# A nanobody against a bacterial phosphohistidine phosphatase

The surface this nanobody covers on its target, a bacterial phosphohistidine phosphatase, is made of arginine-rich helices and the loops beside them. Arginine offers a binder two things: a positively charged tip, and a long stem against which other side chains can rest.

Target sequence: MKRISLLRHAKSSWDHPGLADFDRPLNQRGRRDAPEMGRRFKARGQIPDLIITSPALRAITTARMAARQMGFPEGNIIEEHALYHANASRILAIVQSLESYAEHVMLIGHNPGFNDLANRLSEARIDNLPTAAVFCVDFDVEDWSDIGTGQGRFVYFDCPKRPFQN

Starting nanobody: EVQLVESGGGLVKPGGSLRLSCAASGFTFSEYDQFWFRQAPGKEREFVSAIWSDDNTRYADSVKGRFTISRDNAKNSLYLQMNSLRAEDTAVYYCVTFILIGGVWTDYWGQGTLVTVSS

This is the structural model for those sequences.
Amino acid sequence: MKRISLLRHAKSSWDHPGLADFDRPLNQRGRRDAPEMGRRFKARGQIPDLIITSPALRAITTARMAARQMGFPEGNIIEEHALYHANASRILAIVQSLESYAEHVMLIGHNPGFNDLANRLSEARIDNLPTAAVFCVDFDVEDWSDIGTGQGRFVYFDCPKRPFQN
Amino acid sequence: EVQLVESGGGLVKPGGSLRLSCAASGFTFSEYDQFWFRQAPGKEREFVSAIWSDDNTRYADSVKGRFTISRDNAKNSLYLQMNSLRAEDTAVYYCVTFILIGGVWTDYWGQGTLVTVSS
């Protein structure tokens, strides 16, 4: 069984009008939400074996802040440039290339590609994957190369605005 | 109050080296991630390097292998060792920290230090 958690990076700042998109940091809300979602992942027992993130500053910062709360070693986070503004097909190809030892991968990246992929993996549909939201899908396969569209079973969705009751 | 003060900028020839420093005060330095950003004339500000609270580091592709970020928590100081400098490294360099005070995250930027790489 393989599990994918799609995490959209937390909210970023536009308060620095000289910054390139790649270099935009998280804002106050993003810095509050990222560790909160990491705490929720730990409390739910949803700690991944593998974290792969877009290298954009807002994405890697989301990954590290969440990992700190989960007790996931931050040095084991993998930066994958192909996730930077990737479309759904590219994200899926990255997943399909993963080594079989990992059973639960968390990907951290950007809309619209993350929202689009979330809508392609199972019967579940969302209009918008908000910043710092997670969309989780299971697949009854032994190898990541066997992951395909429509084959997943929706597990859960969460976002900072939802009340957390563990 | 939080203060970040950069120093060590100056004029250097291509291929040369500089070491930038950032003296920090007003917060628990070791608990926060530390950043260098830069802004070249006529260009947008850009990320240069980070040192995370666990001492892991990250570099922009344009500076990997040439720049080294480090810190001394006992001295509340952040450093950027810049080697093999190129004309495109000419910029104002900023020390940046994001700090949680009273439940509010706030970004703090130093005044910047100018690095000029010219023959």
């Amino acid at each position: 069984m393989k599990r994918i958690s799609l995490l959209r990076h937390a909210k970023s700042s536009w308060d620095h009008p000289g910054l390139a998109d790649f270099d935009r940091p998280l804002n106050q809300r993003g810095r509050r939400d990222a560790p909160e979602m990491g705490r929720r992942f730990k409390a739910r027992g949803q700690i991944p074996d593998l974290i792969i993130t877009s290298p954009a500053l807002r994405a890697i910062t989301t990954a590290r802040m969440a990992a700190r709360q989960m007790g996931f070693p931050e040095g084991n986070i993998i930066e994958e440039h192909a996730l930077y503004h990737a479309n759904a097909s590219r994200i899926l190809a990255i997943v399909q290339s993963l080594e079989s030892y990992a059973e639960h991968v968390m990907l951290i990246g950007h809309n619209p590609g993350f929202n689009d992929l979330a809508n392609r993996l199972s019967e579940a549909r969302i209009d918008n994957l908000p910043t710092a939201a997670v969309f989780c899908v299971d697949f009854d396969v032994e190898d990541w190369s066997d992951i395909g569209t429509g084959q997943g079973r929706f597990v859960y969705f969460d976002c900072p605005k939802r009340p957390f009751q563990n | 109050e939080v203060q970040l003060v950069e120093s060590g900028g100056g004029l250097v020839k291509p291929g040369g080296s500089l070491r930038l420093s950032c003296a920090a005060s007003g917060f628990t330095f070791s608990e926060y991630d530390q950043f260098w950003f830069r802004q070249a004339p006529g260009k947008e500000r850009e990320f240069v390097s980070a040192i995370w609270s666990d001492d892991n580091t990250r570099y922009a592709d344009s500076v990997k292998g040439r720049f080294t970020i480090s810190r001394d928590n006992a001295k509340n100081s952040l450093y950027l060792q810049m080697n093999s400098l190129r004309a495109e490294d000419t910029a104002v360099y900023y020390c940046v920290t994001f700090i949680l005070i009273g439940g509010v995250w706030t970004d703090y930027w130093g005044q910047g230090t100018l690095v000029t790489v010219s023959s």

Numbering runs sequentially along each chain, with no antibody scheme. At the start, the binder's CDR1 and CDR2 loops face target I60, R64, R68 and E79, its CDR3 loop covers target Q28, R31 and M65, and its framework lies against target G18, L19, D23 and L57.

Every verdict on binding here, like every structure, is a computed prediction and not a measurement. Each mutant is made from the best design so far and compared with it.

## The CDR loops and the target's arginines

Q: Which label fits S53W+I99V: beneficial, detrimental or neutral?

A: Detrimental, by prediction. Binder S53 in CDR2 only grazes target R68, and I99 in CDR3 has no lasting contact with the target. The mutant cannot be placed on the target with confidence, so its contacts are unknown. Tryptophan may be too bulky here, but the two mutations cannot be judged separately.

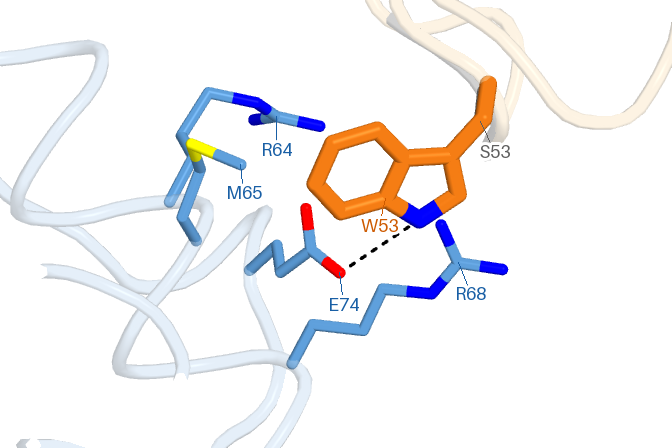
S53W near target R64, M65, R68 and E74, with the old side chain in gray, the new one in orange and target residues in blue. The close-ups each come from a single predicted structure, whose polar contacts are dashed; some don't hold up in repeat predictions, and the text doesn't count them.

Q: Is the D54R+W105Q mutant a stronger binder than the best design so far?

A: No, it is predicted to be weaker. Binder D54 forms a salt bridge with target R64, while binder W105 rests against target Q28, R31 and M65. No reliable arrangement emerges for the mutant. Reversing a charge beside an arginine and removing a broad ring could each do harm.

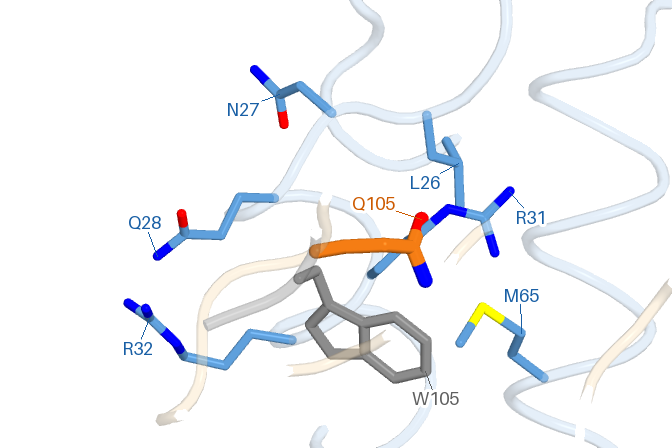
W105Q laid onto the earlier design's pose, near target Q28, R31, R32 and M65.

Q: Up, down or flat: where does predicted binding go after F35D?

A: Down. Binder F35 makes only glancing contact with target R31 and L57, and the mutant's position is uncertain, so the contacts explain little. One possibility is that the ring supports neighbouring binder side chains in a way that a small, charged aspartate cannot.

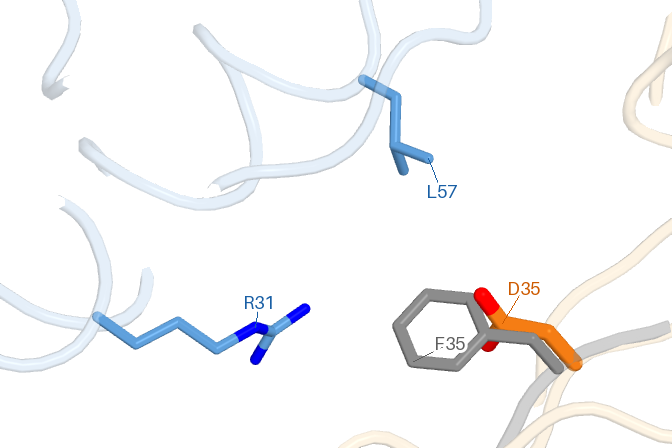
F35D beside target R31 and L57.

## CDR3 beside target H16

Q: Is D107A expected to improve, impair or maintain binding?

A: It likely improves it. Binder D107 makes a hydrogen bond to target H16, whereas alanine has no persistent target contact. Losing a bond does not explain a gain, though the bond may not have repaid the cost of drawing a charged group partly out of water. D107A is carried forward.

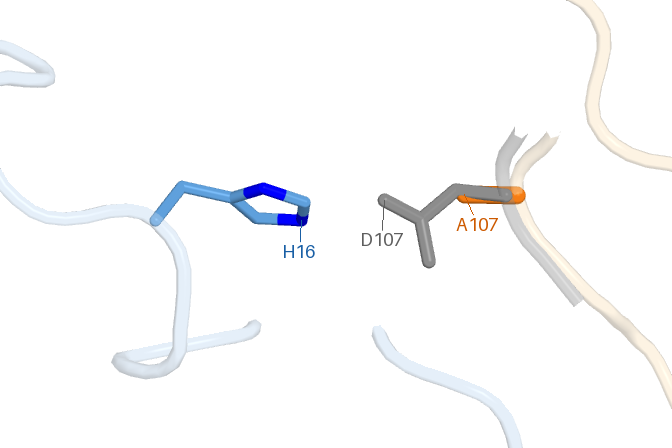
D107A beside target H16.

## CDR2 against target R64 and R68

Q: Is S53L an upgrade?

A: Yes, a predicted upgrade. Where serine only brushes target R68, leucine lies against it, probably using its nonpolar surface to cover the arginine's stem. Next door, binder D54 gains a hydrogen bond to the backbone of target G75. The best design so far now carries S53L+D107A.

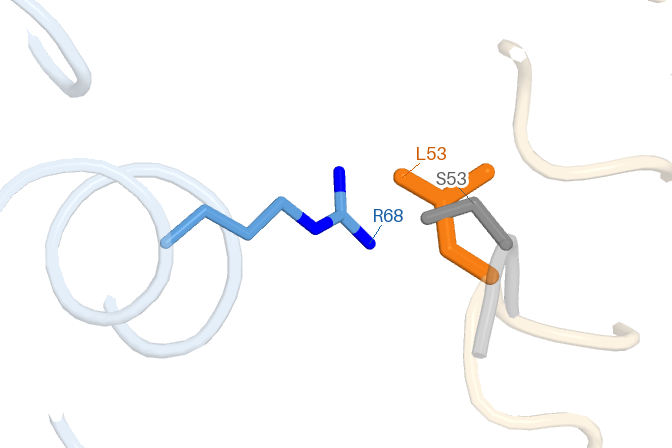
S53L beside target R68.

Q: Suppose you need a binder at least as good as the best design so far. Does L53Y clear that bar?

A: No, it is predicted to fall far short. The leucine that sits against target R68 gives way to a larger, rigid ring, and the complex can no longer be modelled with confidence. Aromatic rings often pair well with arginine, but the space here may be the wrong shape for one.

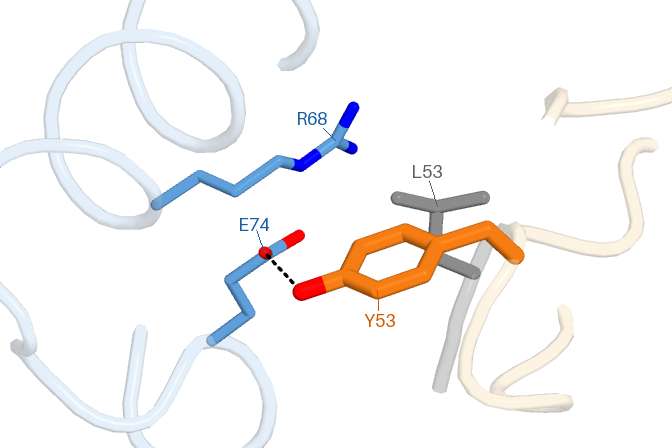
L53Y near target R68 and E74.

Q: Is L53E beneficial, detrimental or neutral?

A: Strongly detrimental in the prediction. Glutamate might seem a natural partner for target R68, yet the mutant has no dependable placement to show such a pairing. The site may favor leucine's nonpolar contact, and a new acid could be repelled by binder D54 and target E74.

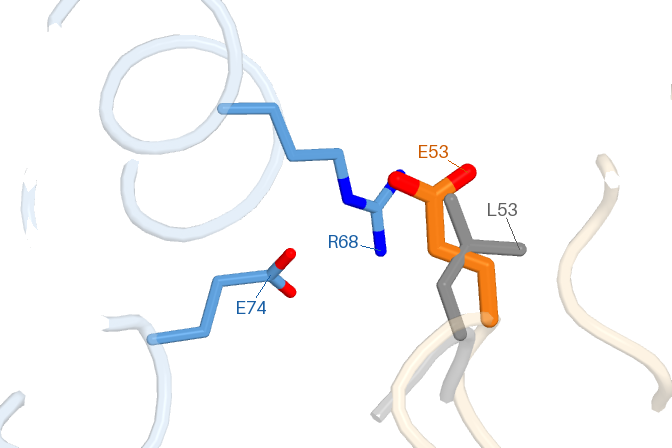
L53E laid onto the earlier design's pose, near target R68 and E74.

Q: Does D54N make a stronger binder than the best design so far?

A: No, its computed binding is far weaker. Binder D54 has a salt bridge to target R64 and a hydrogen bond to the backbone of target G75, although it sits near the like charge of target E74. Asparagine only skims all three. Since the two side chains are similar in size, the negative charge appears to be worth more than any repulsion it brings.

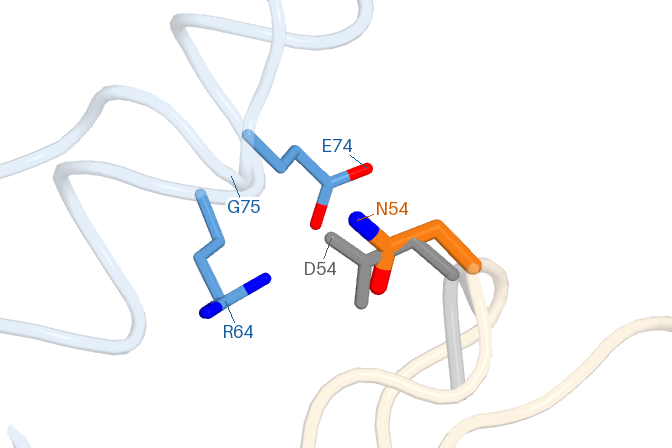
D54N among target R64, E74 and G75.

## Across the helical face

Q: After F35L+R58P, is predicted binding up, down or flat?

A: Down, by a lot. Binder F35 lightly touches target R31 and L57, and binder R58 donates a hydrogen bond to the backbone of target P55. The mutant yields no trustworthy complex. Proline cannot make that bond and may distort the binder's strand, but the loss of the ring at 35 could also contribute.

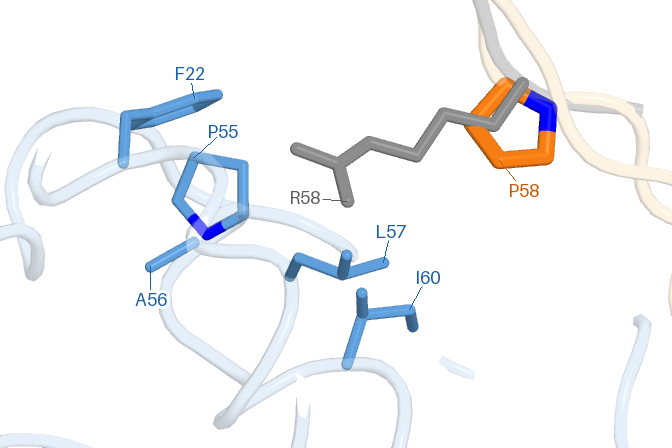
R58P laid onto the earlier design's pose, near target P55, L57 and I60.

Q: Would you expect V104I to improve, impair or maintain binding?

A: It likely maintains it, with about the same predicted result. Valine and isoleucine at this CDR3 position both lean on target Q28, and the extra carbon finds no new partner. The best design so far keeps V104.

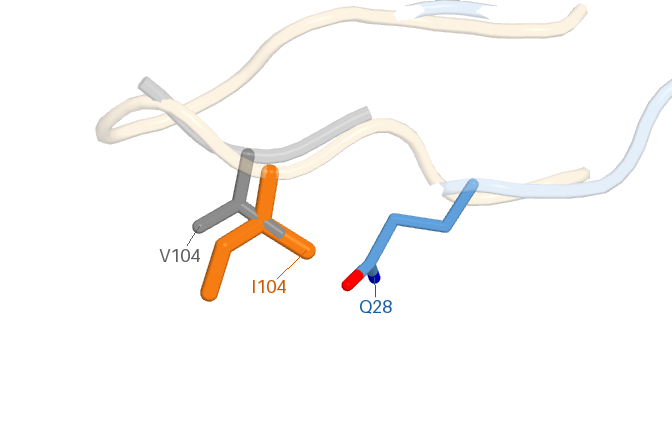
V104I beside target Q28.

Q: Does D33Q count as an upgrade?

A: No, it is a large predicted downgrade. Binder D33 in CDR1 forms a salt bridge with target R68. Neutral glutamine cannot replace that charge pairing, and how the mutant would sit is unclear. The bridge plausibly anchors this side of the interface.

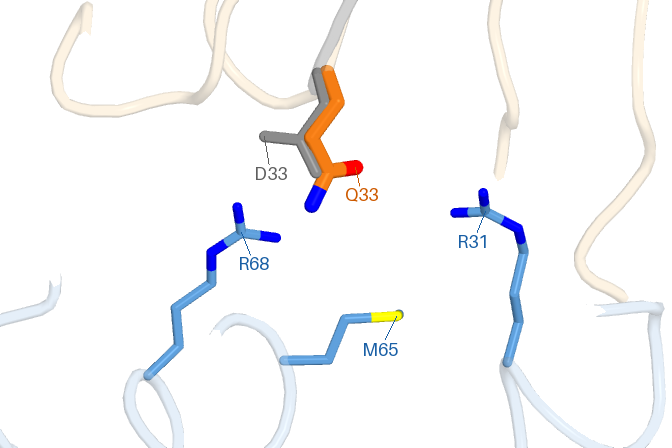
D33Q laid onto the earlier design's pose, near target R31, M65 and R68.

## CDR2 from target P55 to E79

Q: Is the W52Y mutant at least as good as the best design so far?

A: No, its predicted binding misses that bar by a wide margin. Binder W52 lies across target I60 and R64, and with tyrosine no convincing fit is found. Being aromatic is apparently not enough: spanning both residues may take tryptophan's larger double ring.

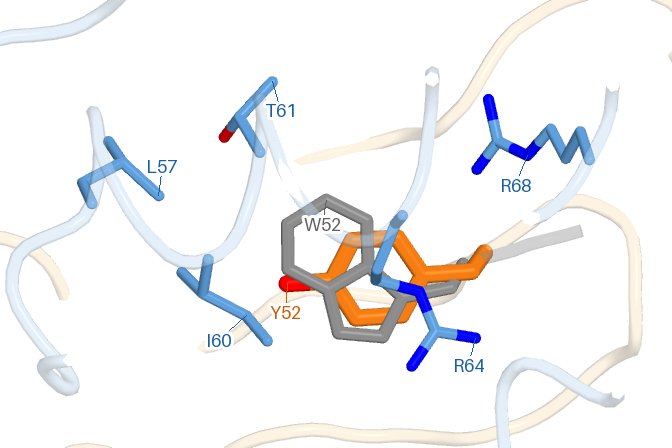
W52Y near target L57, I60, T61 and R64.

Q: Beneficial, detrimental or neutral: which describes W52Y+L53F?

A: Detrimental, and heavily so, according to the prediction. The pair replaces both the tryptophan on target I60 and R64 and the leucine on target R68, leaving the binder's placement unresolved. W52Y alone already causes a large drop, so this says little about phenylalanine at 53.

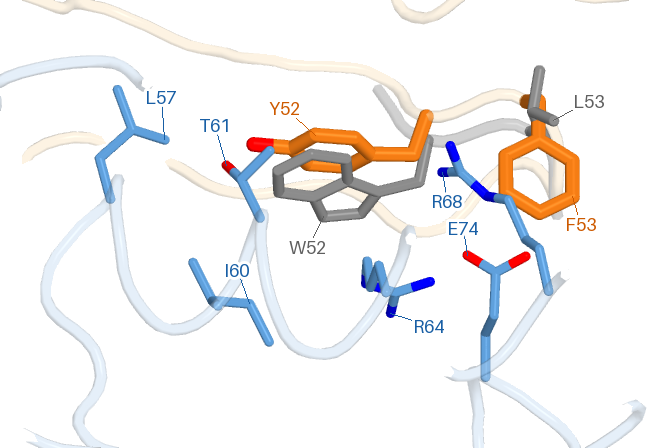
W52Y+L53F laid onto the earlier design's pose, near target I60, R64, R68 and E74.

Q: Is the L53Q mutant a stronger binder than the best design so far?

A: No, it is modelled as weaker. Glutamine still rests on target R68, but binder D54 loses its hydrogen bond to target G75. A backbone hydrogen bond gained between binder R45 and target G18 does not make up the difference. The drop is smaller than with tyrosine or glutamate, which suggests that a neutral, medium-sized side chain fits here, and a nonpolar one fits best.

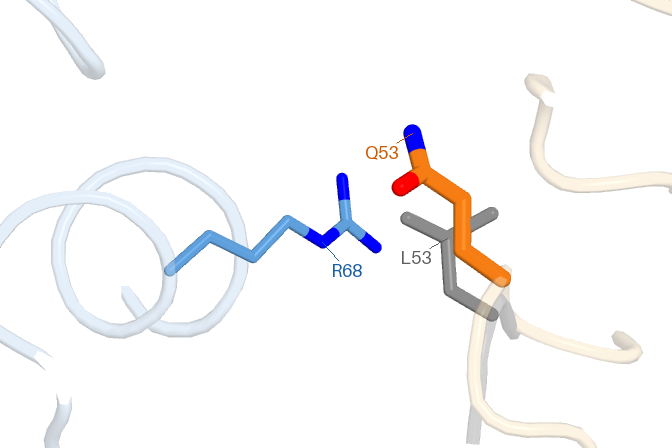
L53Q beside target R68.

Q: Does F35S+W52E send predicted binding up or down, or leave it flat?

A: Far down. Two binder rings go at once: F35, at the fringe of target R31 and L57, and W52, which covers target I60 and R64. Glutamate could in principle pair with that arginine, but no credible complex shows it doing so. Lost nonpolar surface is a likely cause, though each mutation's share is unknown.

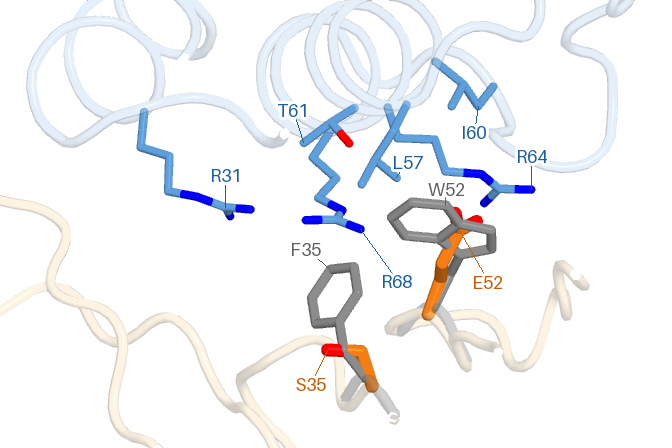
F35S+W52E laid onto the earlier design's pose, near target R31, L57, I60 and R64.

Q: What is your estimate for N56G+R58K: does it improve, impair or maintain binding?

A: It likely improves it, and the predicted gain is large. Binder N56 grazes target R64 and G75, and glycine keeps just a faint contact with R64. Binder K58 retains arginine's hydrogen bond to the backbone of target P55, while also lying against target I60 and forming a salt bridge with target E79.

R58 has those last two contacts in the starting design but lacks them in this mutant's parent, so they are recovered here. Lysine may fit the site more readily, or glycine may ease the CDR2 turn, but neither mutation is tested alone. Both are carried forward.

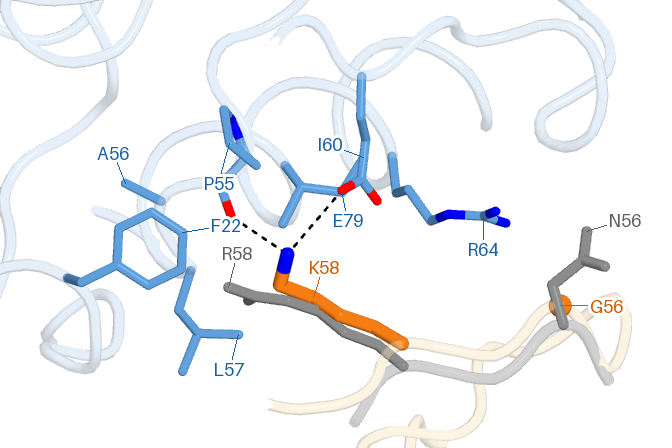
N56G+R58K near target P55, I60, R64 and E79.

## CDR3 against target Q28 and R31

Q: Is W105Q, taken alone, an upgrade?

A: No, the prediction is a steep downgrade. Binder W105 nestles against target Q28, R31, R32 and M65, with a hydrogen bond to the backbone of R31. Glutamine still touches Q28 and R31, and its own backbone makes a hydrogen bond to Q28, but it loses R32, M65 and the bond to R31. Tryptophan's broad ring seems to bridge two helices in a way that a slender side chain cannot, and W105 stays.

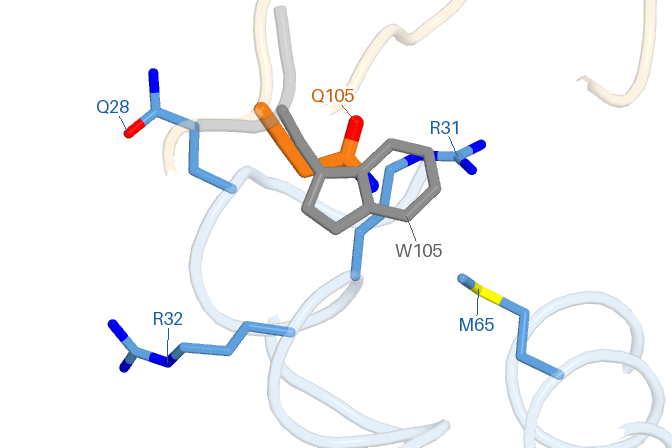
W105Q among target Q28, R31, R32 and M65.

## The whole interface

The best design overall carries S53L+N56G+R58K+D107A. It is predicted to bind far better than the starting nanobody, and its interface is modelled with confidence.

Final sequence: EVQLVESGGGLVKPGGSLRLSCAASGFTFSEYDQFWFRQAPGKEREFVSAIWLDDGTKYADSVKGRFTISRDNAKNSLYLQMNSLRAEDTAVYYCVTFILIGGVWTAYWGQGTLVTVSS

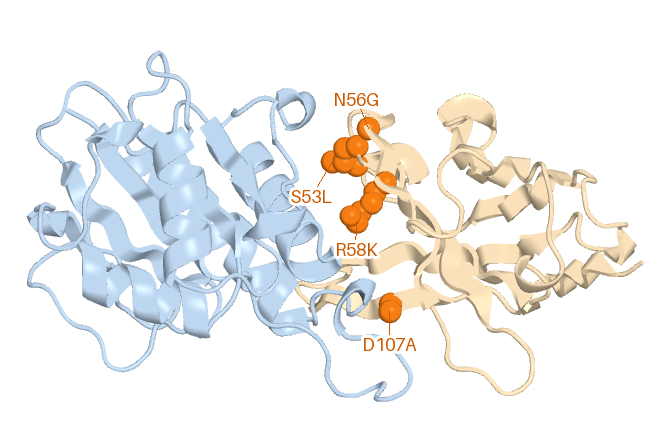
The final complex, with the target in pale blue, the binder in pale orange and the side chains that differ from the start as orange spheres.

## What this target wants from a binder

The predictions favor meeting the target's arginines with both charge and nonpolar surface. Target R68 pairs with binder D33 and is covered by L53, while target R64 pairs with binder D54 and is covered by W52. A second binder tryptophan, W105, spans target Q28, R31, R32 and M65. They also favor glycine at binder position 56 together with lysine at 58, where the lysine reaches target P55, I60 and E79.

Elsewhere on the binder, valine and isoleucine do about equally well at 104, and alanine is preferred to aspartate at 107. F98 and the framework residues F37, E44, R45 and F47 also contact the target, but no mutant tests them.

The predictions argue against swapping the binder's acids at 33 and 54 for neutral amides, shrinking either tryptophan, or exchanging L53 for tyrosine, glutamate or, less severely, glutamine. They also favor keeping F35 despite its light contact: every mutant that replaces it fares worse, although only F35D tests that position alone.